# Designing a Helical Binder for a Winged Helix Surface

## The chemical problem at this site

The target is the winged helix domain of a DprA protein from a Spirochaetales bacterium. The patch in question mixes greasy residues (Leu47, Ile51, Leu55), acids (Asp52, Glu54), aromatics (Tyr61, Trp67) and a base, Lys63. A binder must bury the grease without stranding the charges. This one is a 94-residue helical minibinder that approaches mainly with its third and fourth helices.

Nothing here was tested at the bench: the structures and all effects on binding are a model's predictions.

Target sequence: MELSGTSFPLGSKEARQAVRLVKILKGAKLTTGALGLALECDEATLLPQLIDLELNGVVEYKKGEGWQLRQELSC

Starting design: SRERRLGRRWMKLLEKIVALLEKASEENLEEIQREVLKIARKIRGEVAALAGGDKRKQRIVKLFELVERRVEQDIKIAIALAKKAYNNIKAVFV

Computed backbone of the complex, before any changes:
């Protein structure tokens, strides 16, 4: 709920994976492949989840660096 | 209905986008990117014209914005985005 926003039931596998994704990305930028290794999950499974998080404003992708948490507008 | 017919046409165009991206190689990359961008921009404009305040339609517009950005950054991500757009159009319009 808090991390994925709206796409997954609370307590589901997908919601737990969303929480793990956010935790790993705190202070880090990781490629889809690196996330797959860290989560022991293939890229084909991760990409739809990352896209949902991106659409919900939680993560963003940067060319050459990978995925990172979307930073708040106020610096 | 008109929206259902448009949705089916957009789904066919997305199948073409996915097929084009799956055939990408060093030899044809620029041509594929240009063709995918042309199609994606057209669909995005047509969906945006119908979206109004509909959150589900606005999400589809965002998906096409992401396809357009990712086709030059990561073909695998662009394919995943196009497939997600396909399923969202089917759910919302068809």
């Amino acid at each position: 709920m808090e991390l994925s926003g709206t796409s997954f039931p609370l307590g589901s596998k997908e919601a737990r994976q969303a929480v793990r994704l956010v935790k790993i990305l705190k202070g880090a930028k990781l490629t889809t492949g690196a996330l797959g290794l860290a989560l022991e999950c293939d890229e084909a499974t991760l990409l739809p989840q990352l896209i949902d998080l991106e659409l919900n404003g939680v993560v963003e992708y940067k060319k050459g660096e990978g995925w990172q948490l979307r930073q708040e507008l106020s610096c | 209905s008109r929206e259902r017919r448009l949705g089916r046409r957009w789904m066919k165009l997305l199948e073409k986008i996915v097929a084009l991206l799956e055939k990408a190689s060093e030899e044809n990359l620029e041509e594929i990117q240009r063709e995918v961008l042309k199609i994606a921009r057209k669909i995005r404009g047509e969906v945006a014209a119908l979206a109004g305040g509909d959150k589900r339609k606005q999400r589809i517009v965002k998906l096409f914005e992401l396809v357009e950005r990712r086709v030059e950054q990561d073909i695998k991500i662009a394919i995943a985005l196009a497939k997600k757009a396909y399923n969202n159009i089917k759910a919302v319009f068809v």

## Around Lys63 and Asp52

Real talk: is E72Q bad news for binding? The binder's Glu72, on helix 3, only comes near the target's Lys63.

Prediction: no, it's neutral news, and the current lead stays as it is. Gln72 sits just as loosely near Lys63. Such a slight contact probably has little to lose when its charge goes.

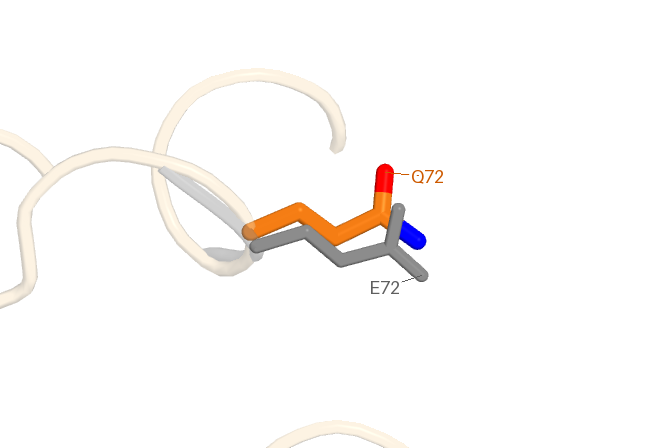
Close-up of E72Q, with the old side chain in gray and the new one in orange; no target residue, which would be blue, is close enough to be drawn. These views use one predicted model apiece and draw its polar contacts as dashes; the discussion ignores those that don't recur across predictions.

Next, K62F and Q73Y together, both on helix 3. In the lead, the binder's Lys62 lies against the target's Leu55, and its Gln73 against Lys63. Does the pair damage binding?

Prediction: it does; binding suffers, and the lead is kept. The model settles on no reliable pose, so the new contacts are unknown. Two bulky rings may be hard to fit here, but this design cannot say which one matters.

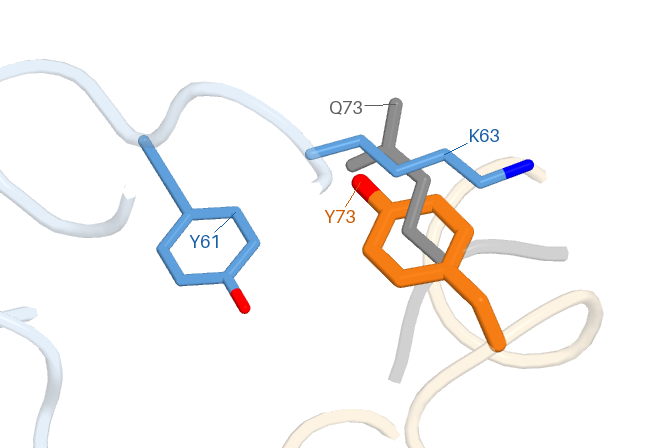
Close-up of Q73Y, with the target's Tyr61 and Lys63.

Compare the R59L plus K76V design with the current lead: which binds the target more tightly? The binder's Arg59, on helix 3, forms a salt bridge with the target's Asp52, hydrogen-bonds to Asn56 and packs against Leu55. Its Lys76, on helix 4, comes near Glu43 and Leu47.

Prediction: the lead does, by a large margin, and it stays. Again there is no trustworthy pose. A likely factor is that leucine has no charge to offer Asp52, though K76V may share the blame.

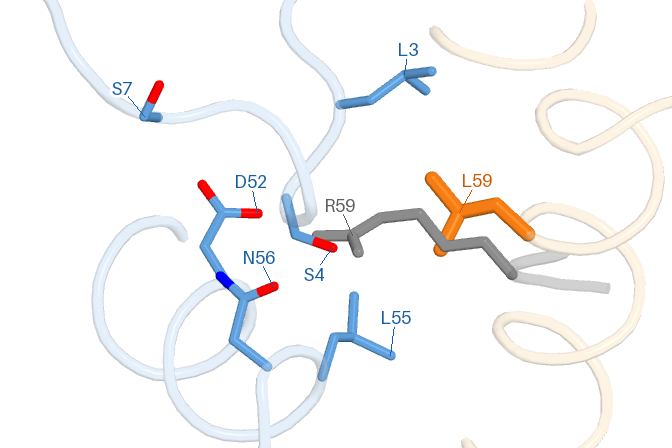
Close-up of R59L, with the target's Leu3, Ser4, Ser7, Asp52, Leu55 and Asn56.

## Around Leu47, Ile51 and Leu55

Tag A80V as better, worse or a tie. The binder's Ala80, on helix 4, rests against the target's Leu47.

Prediction: worse, and by a lot, so alanine stays. The pose is unreliable, but valine is larger than alanine, and this spot may lack room for it.

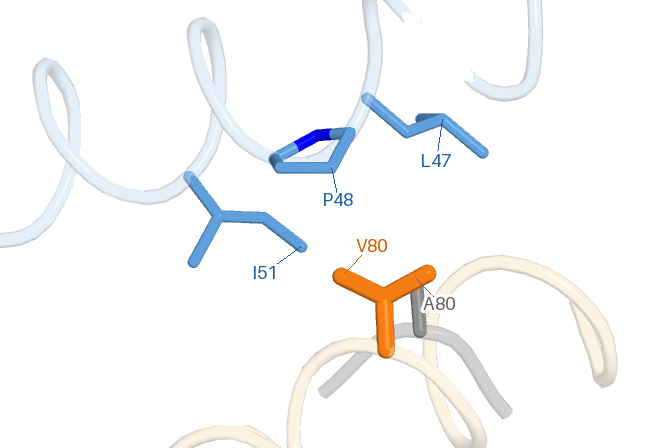
Close-up of A80V, with the target's Leu47, Pro48 and Ile51.

Where does a design with L63Y and K84R land relative to the lead? The binder's Leu63, on helix 3, packs against the target's Leu55. Its Lys84, on helix 4, covers Ile51 and forms a salt bridge with Asp52.

Prediction: far below it, so neither replacement is kept. No dependable pose emerges. Arginine keeps lysine's positive charge, so the bulkier, more polar tyrosine is the likelier suspect, but the two are not separated.

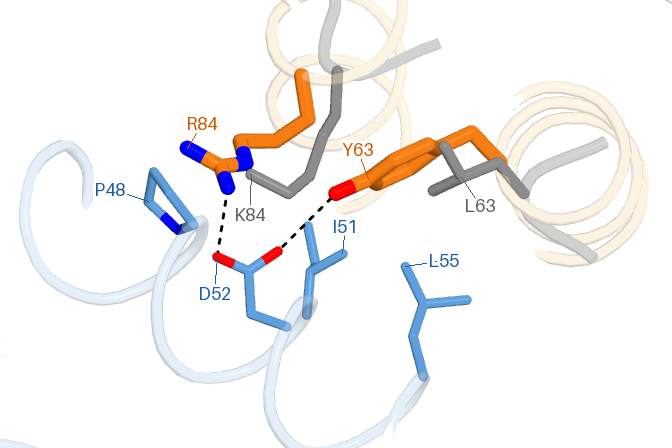
Close-up of K84R and L63Y, with the target's Pro48, Ile51, Asp52 and Leu55.

Do L66R, R70E and A80S, made together, leave the binder holding the target better or worse? On helix 3, the binder's Leu66 packs against the target's Glu54 and Leu55, while its Arg70 pairs with Glu54 and covers Tyr61. On helix 4, Ala80 touches Leu47.

Prediction: worse, by a large margin; the lead is unchanged. The pose is not dependable. One plausible reason is that R70E sets a negative charge near Glu54, where a positive one had been, but the three effects cannot be told apart.

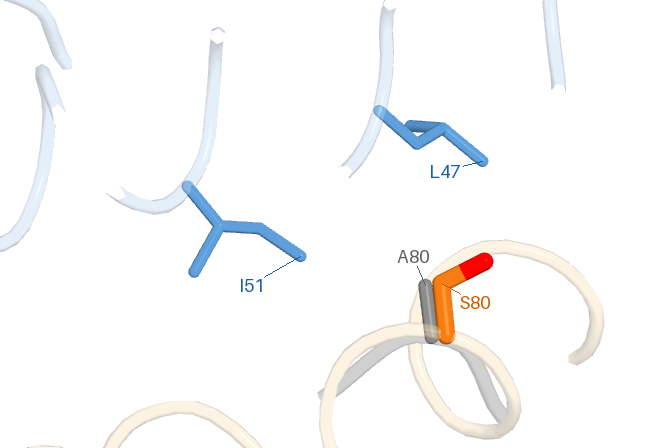
Close-up of A80S, with the variant laid onto the earlier design's pose, and the target's Leu47 and Ile51.

Now a subtler change at one of those positions: is L66I bad news? The binder's Leu66 still packs against the target's Glu54 and Leu55.

Prediction: yes, binding suffers, and leucine stays. The variant's pose is uncertain. Isoleucine is just as greasy and has the same number of atoms, so the difference probably lies in shape.

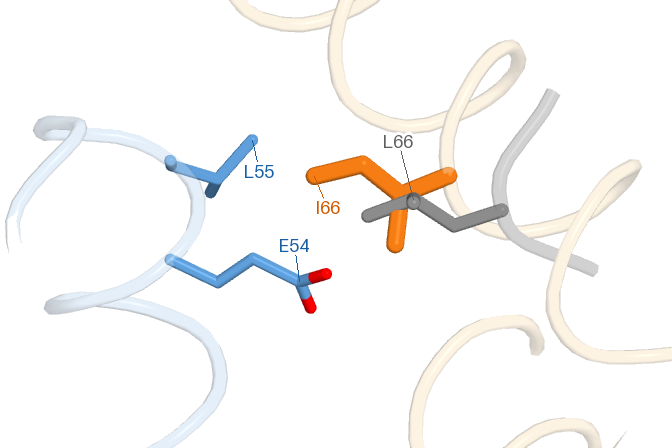
Close-up of L66I, with the target's Glu54 and Leu55.

Consider L81A, which trims a large greasy side chain. The binder's Leu81, on helix 4, packs against the target's Ile51. Does the trim damage binding?

Prediction: it doesn't; binding improves by a large margin, and L81A is carried forward. Yet Ala81 only grazes Ile51, and two other binder contacts vanish: Lys62 with Leu55, and Leu66 with Glu54. The contact list does not explain the gain. Perhaps the smaller side chain relieves crowding.

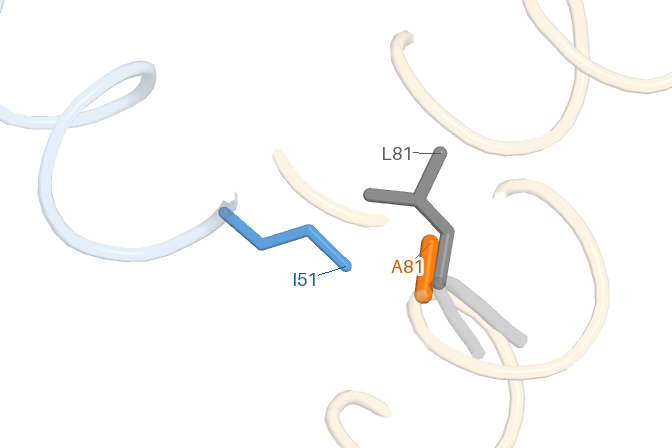
Close-up of L81A, with the target's Ile51.

## Along the edge by Lys63

Compare the E72M plus Q73R design with the new lead: which is the tighter binder? The binder's Glu72 comes near the target's Lys63, and its Gln73 packs against that same lysine.

Prediction: the lead is, by far, and it stays. The new pose is unreliable. Arg73 would bring a positive charge toward positive Lys63, a plausible source of repulsion, though E72M is not ruled out.

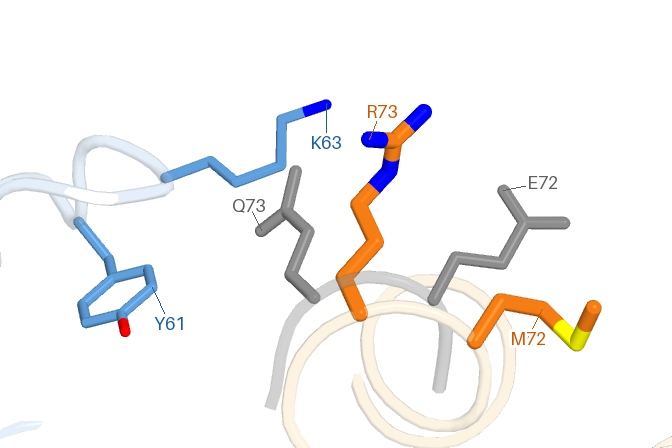
Close-up of Q73R and E72M, with the target's Tyr61 and Lys63.

Tag Q73Y, now made alone: better, worse or tie? The binder's Gln73 packs against the target's Lys63.

Prediction: worse, so glutamine stays. Tyr73 packs against Lys63 too, so the contacts do not account for the loss. The extra bulk may carry a cost they don't show.

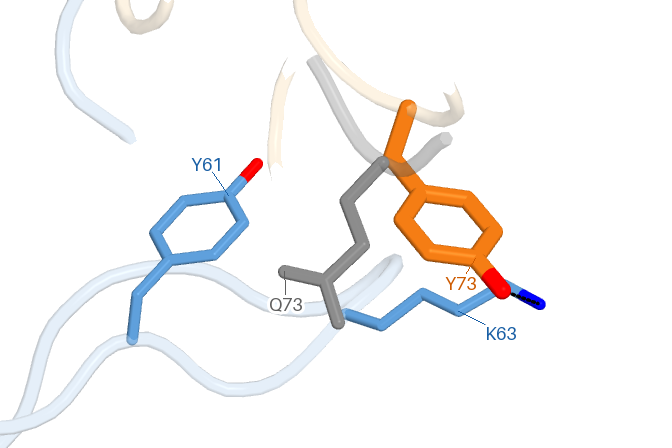
Close-up of Q73Y, with the target's Tyr61 and Lys63.

Where does Q73Y land when K84R joins it? The binder's Gln73 lies on Lys63 as before. Its Lys84 packs against the target's Pro48, Ile51 and Asp52, and forms a salt bridge with Asp52.

Prediction: below the lead, which is kept. Tyr73 still covers Lys63. Arg84 keeps the salt bridge and the Pro48 contact but no longer packs against Ile51 or Asp52. Since Q73Y alone is already predicted to hurt, the loss need not come from K84R.

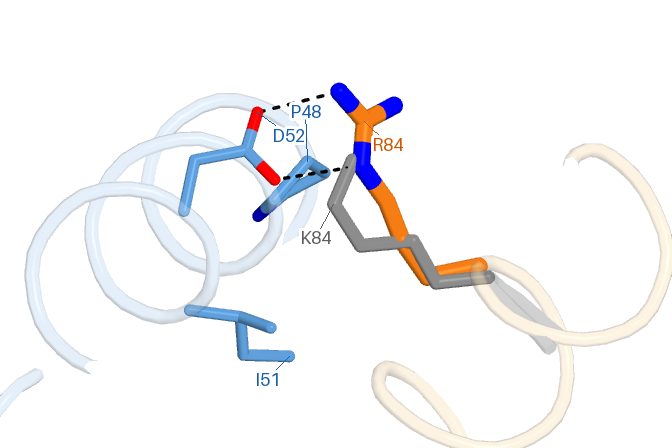
Close-up of K84R, with the target's Pro48, Ile51 and Asp52.

## Away from the core, and beside Glu43

Does R8K leave the binder better or worse at holding the target? The binder's Arg8, on helix 1, has no lasting contact with the target.

Prediction: neither; binding looks about equal, and the lead stands. Lys8 makes no lasting contact either. A positive charge replaces a positive charge, away from the interface, so little should change.

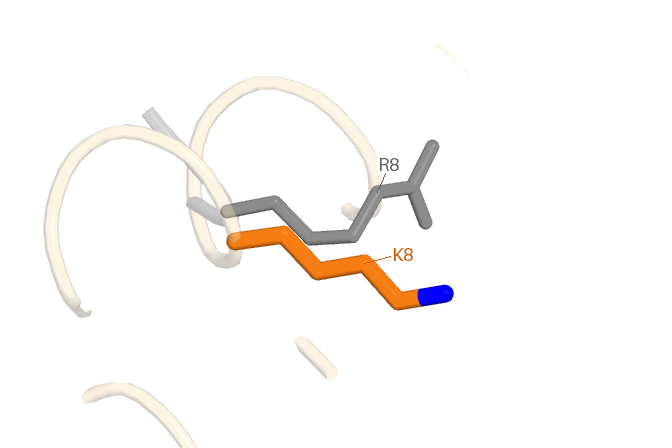
Close-up of R8K; no target residue is close enough to be drawn.

Real talk on E27G with K76P: bad news for binding? The binder's Glu27, in a loop, has no steady contact with the target. Its Lys76, on helix 4, now forms a salt bridge with the target's Glu43.

Prediction: no, it's neutral news, and neither replacement is adopted here. Gly27 touches nothing steadily, and Pro76 gives up the salt bridge for a faint contact with Leu47. That salt bridge may be worth little, as water also stabilizes exposed charges.

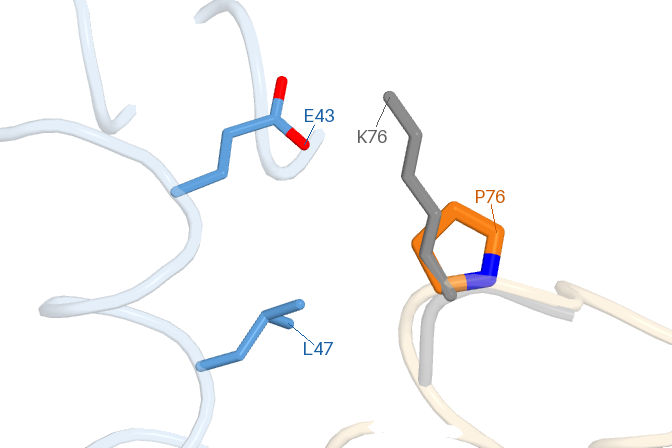
Close-up of K76P, with the target's Glu43 and Leu47.

## Between Glu54 and Tyr61

K76P returns, this time beside R70Y. The binder's Arg70 forms a salt bridge with the target's Glu54 and packs against Tyr61; its Lys76 pairs with Glu43. Does this design damage binding?

Prediction: it doesn't; binding improves, and both replacements join the lead. Tyr70 packs against Glu54 and Tyr61, and hydrogen-bonds to Glu54 and to the backbone of Tyr61. Pro76 merely grazes Leu47. Elsewhere, the binder's Leu66 packs against Glu54, Arg69 forms a salt bridge with Glu54, and Gln73 hydrogen-bonds to the backbone of Lys63. Tyrosine suits a mixed spot because it has both an aromatic ring and a polar hydroxyl. K76P looked neutral in its earlier pairing, which points toward R70Y without proving it.

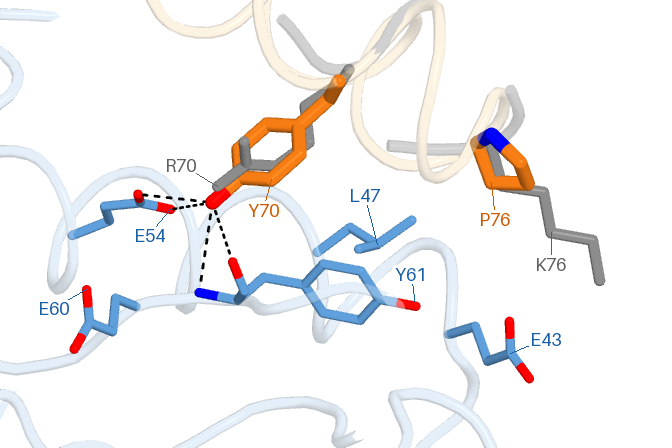
Close-up of R70Y and K76P, with the target's Glu43, Leu47, Glu54, Glu60 and Tyr61.

## Residues behind the interface

Compare a design carrying E26S, K42E and V67F with the current lead: which binds more tightly? The binder's Glu26 (loop), Lys42 (helix 2) and Val67 (helix 3) all lack steady contact with the target.

Prediction: the new design does, and all three replacements are carried forward. None of the new residues touches the target steadily, so any benefit is indirect. Among the binder's other residues, Tyr70 gains packing on Ile51 and Gln73 on Tyr61. In exchange, Leu66 loses Ile51, Arg69 loses its salt bridge with Glu54, and Tyr70 loses its hydrogen bond to the backbone of Tyr61. This mixed ledger does not explain the gain, nor say which replacement matters.

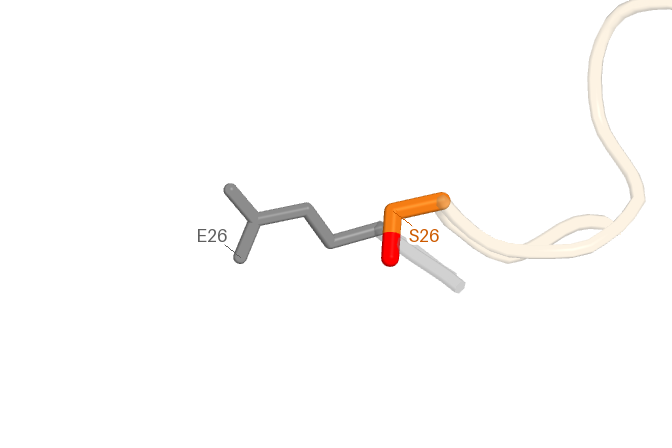
Close-up of E26S; no target residue is close enough to be drawn.

## Asp52 and Tyr61 together

Tag the design with R59H, D74I and N87I: better, worse or tie? The binder's Arg59 holds the target's Asp52, Leu55 and Asn56. Its Asp74, in the loop before helix 4, hydrogen-bonds to Tyr61 and packs against it. Its Asn87, on helix 4, has no steady contact.

Prediction: worse, by a wide margin, so the lead is kept. His59 retains only the Leu55 packing, Ile74 packs on Tyr61 without the hydrogen bond, and Ile87 touches nothing steadily. New contacts appear between the binder's Arg69 and Glu54, and between its Ile77 and Ile51. They evidently don't compensate, perhaps because polar partners are lost at two positions, though the replacements are not separated.

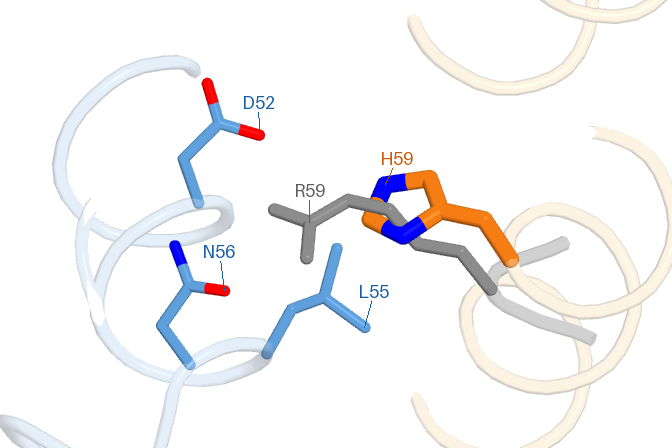
Close-up of R59H, with the target's Asp52, Leu55 and Asn56.

## The overall best

The best design carries L81A, R70Y, K76P, E26S, K42E and V67F, and is predicted to bind far better than the starting design.

Final design: SRERRLGRRWMKLLEKIVALLEKASSENLEEIQREVLKIAREIRGEVAALAGGDKRKQRIVKLFELFERYVEQDIPIAIAAAKKAYNNIKAVFV

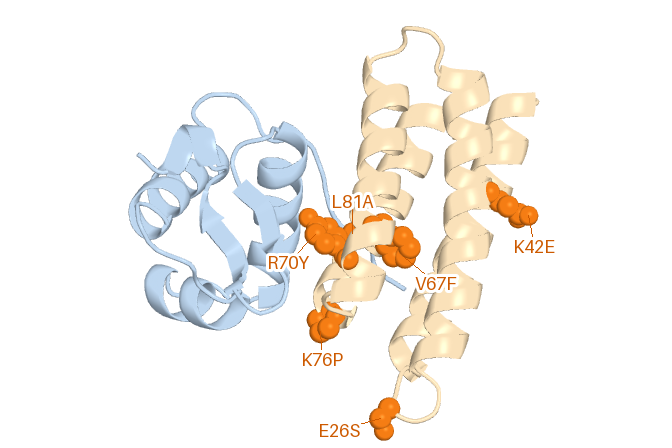
The whole final complex, with the target in pale blue, the binder in pale orange, and the side chains that differ from the start as orange spheres.

## What this target wants from a binder

The predictions favor a greasy center with polar anchors around it. On the binder, Leu63 and Leu66 cover the target's Leu55, Ala80 rests on Leu47, and Ile77 reaches Leu47, Tyr61 and Trp67. Shape matters as much as greasiness: at position 66 even isoleucine is predicted to cost binding, at 80 valine costs a great deal, and at 81 small alanine is strongly favored over leucine.

Around that center, position 59 wants arginine for Asp52 and Asn56; leucine and histidine both appear in much weaker designs, though never alone. Lysine at 84 also serves Asp52, and arginine there has not been tested by itself. Position 70 appears to suit tyrosine, between Glu54 and Tyr61, while glutamate there belongs to a design that fares badly. Asp74 supplies a hydrogen bond to Tyr61 that seems worth keeping.

At 73, glutamine is the safe choice beside Lys63: tyrosine is predicted to hurt, and arginine, tried with another change, fares far worse. Avoid, then, extra bulk at tight spots and like charges facing each other. Positions that barely meet the target, such as 8 and 72, tolerate mild swaps, yet the gain from changes at 26, 42 and 67 suggests that residues behind the interface deserve attention too.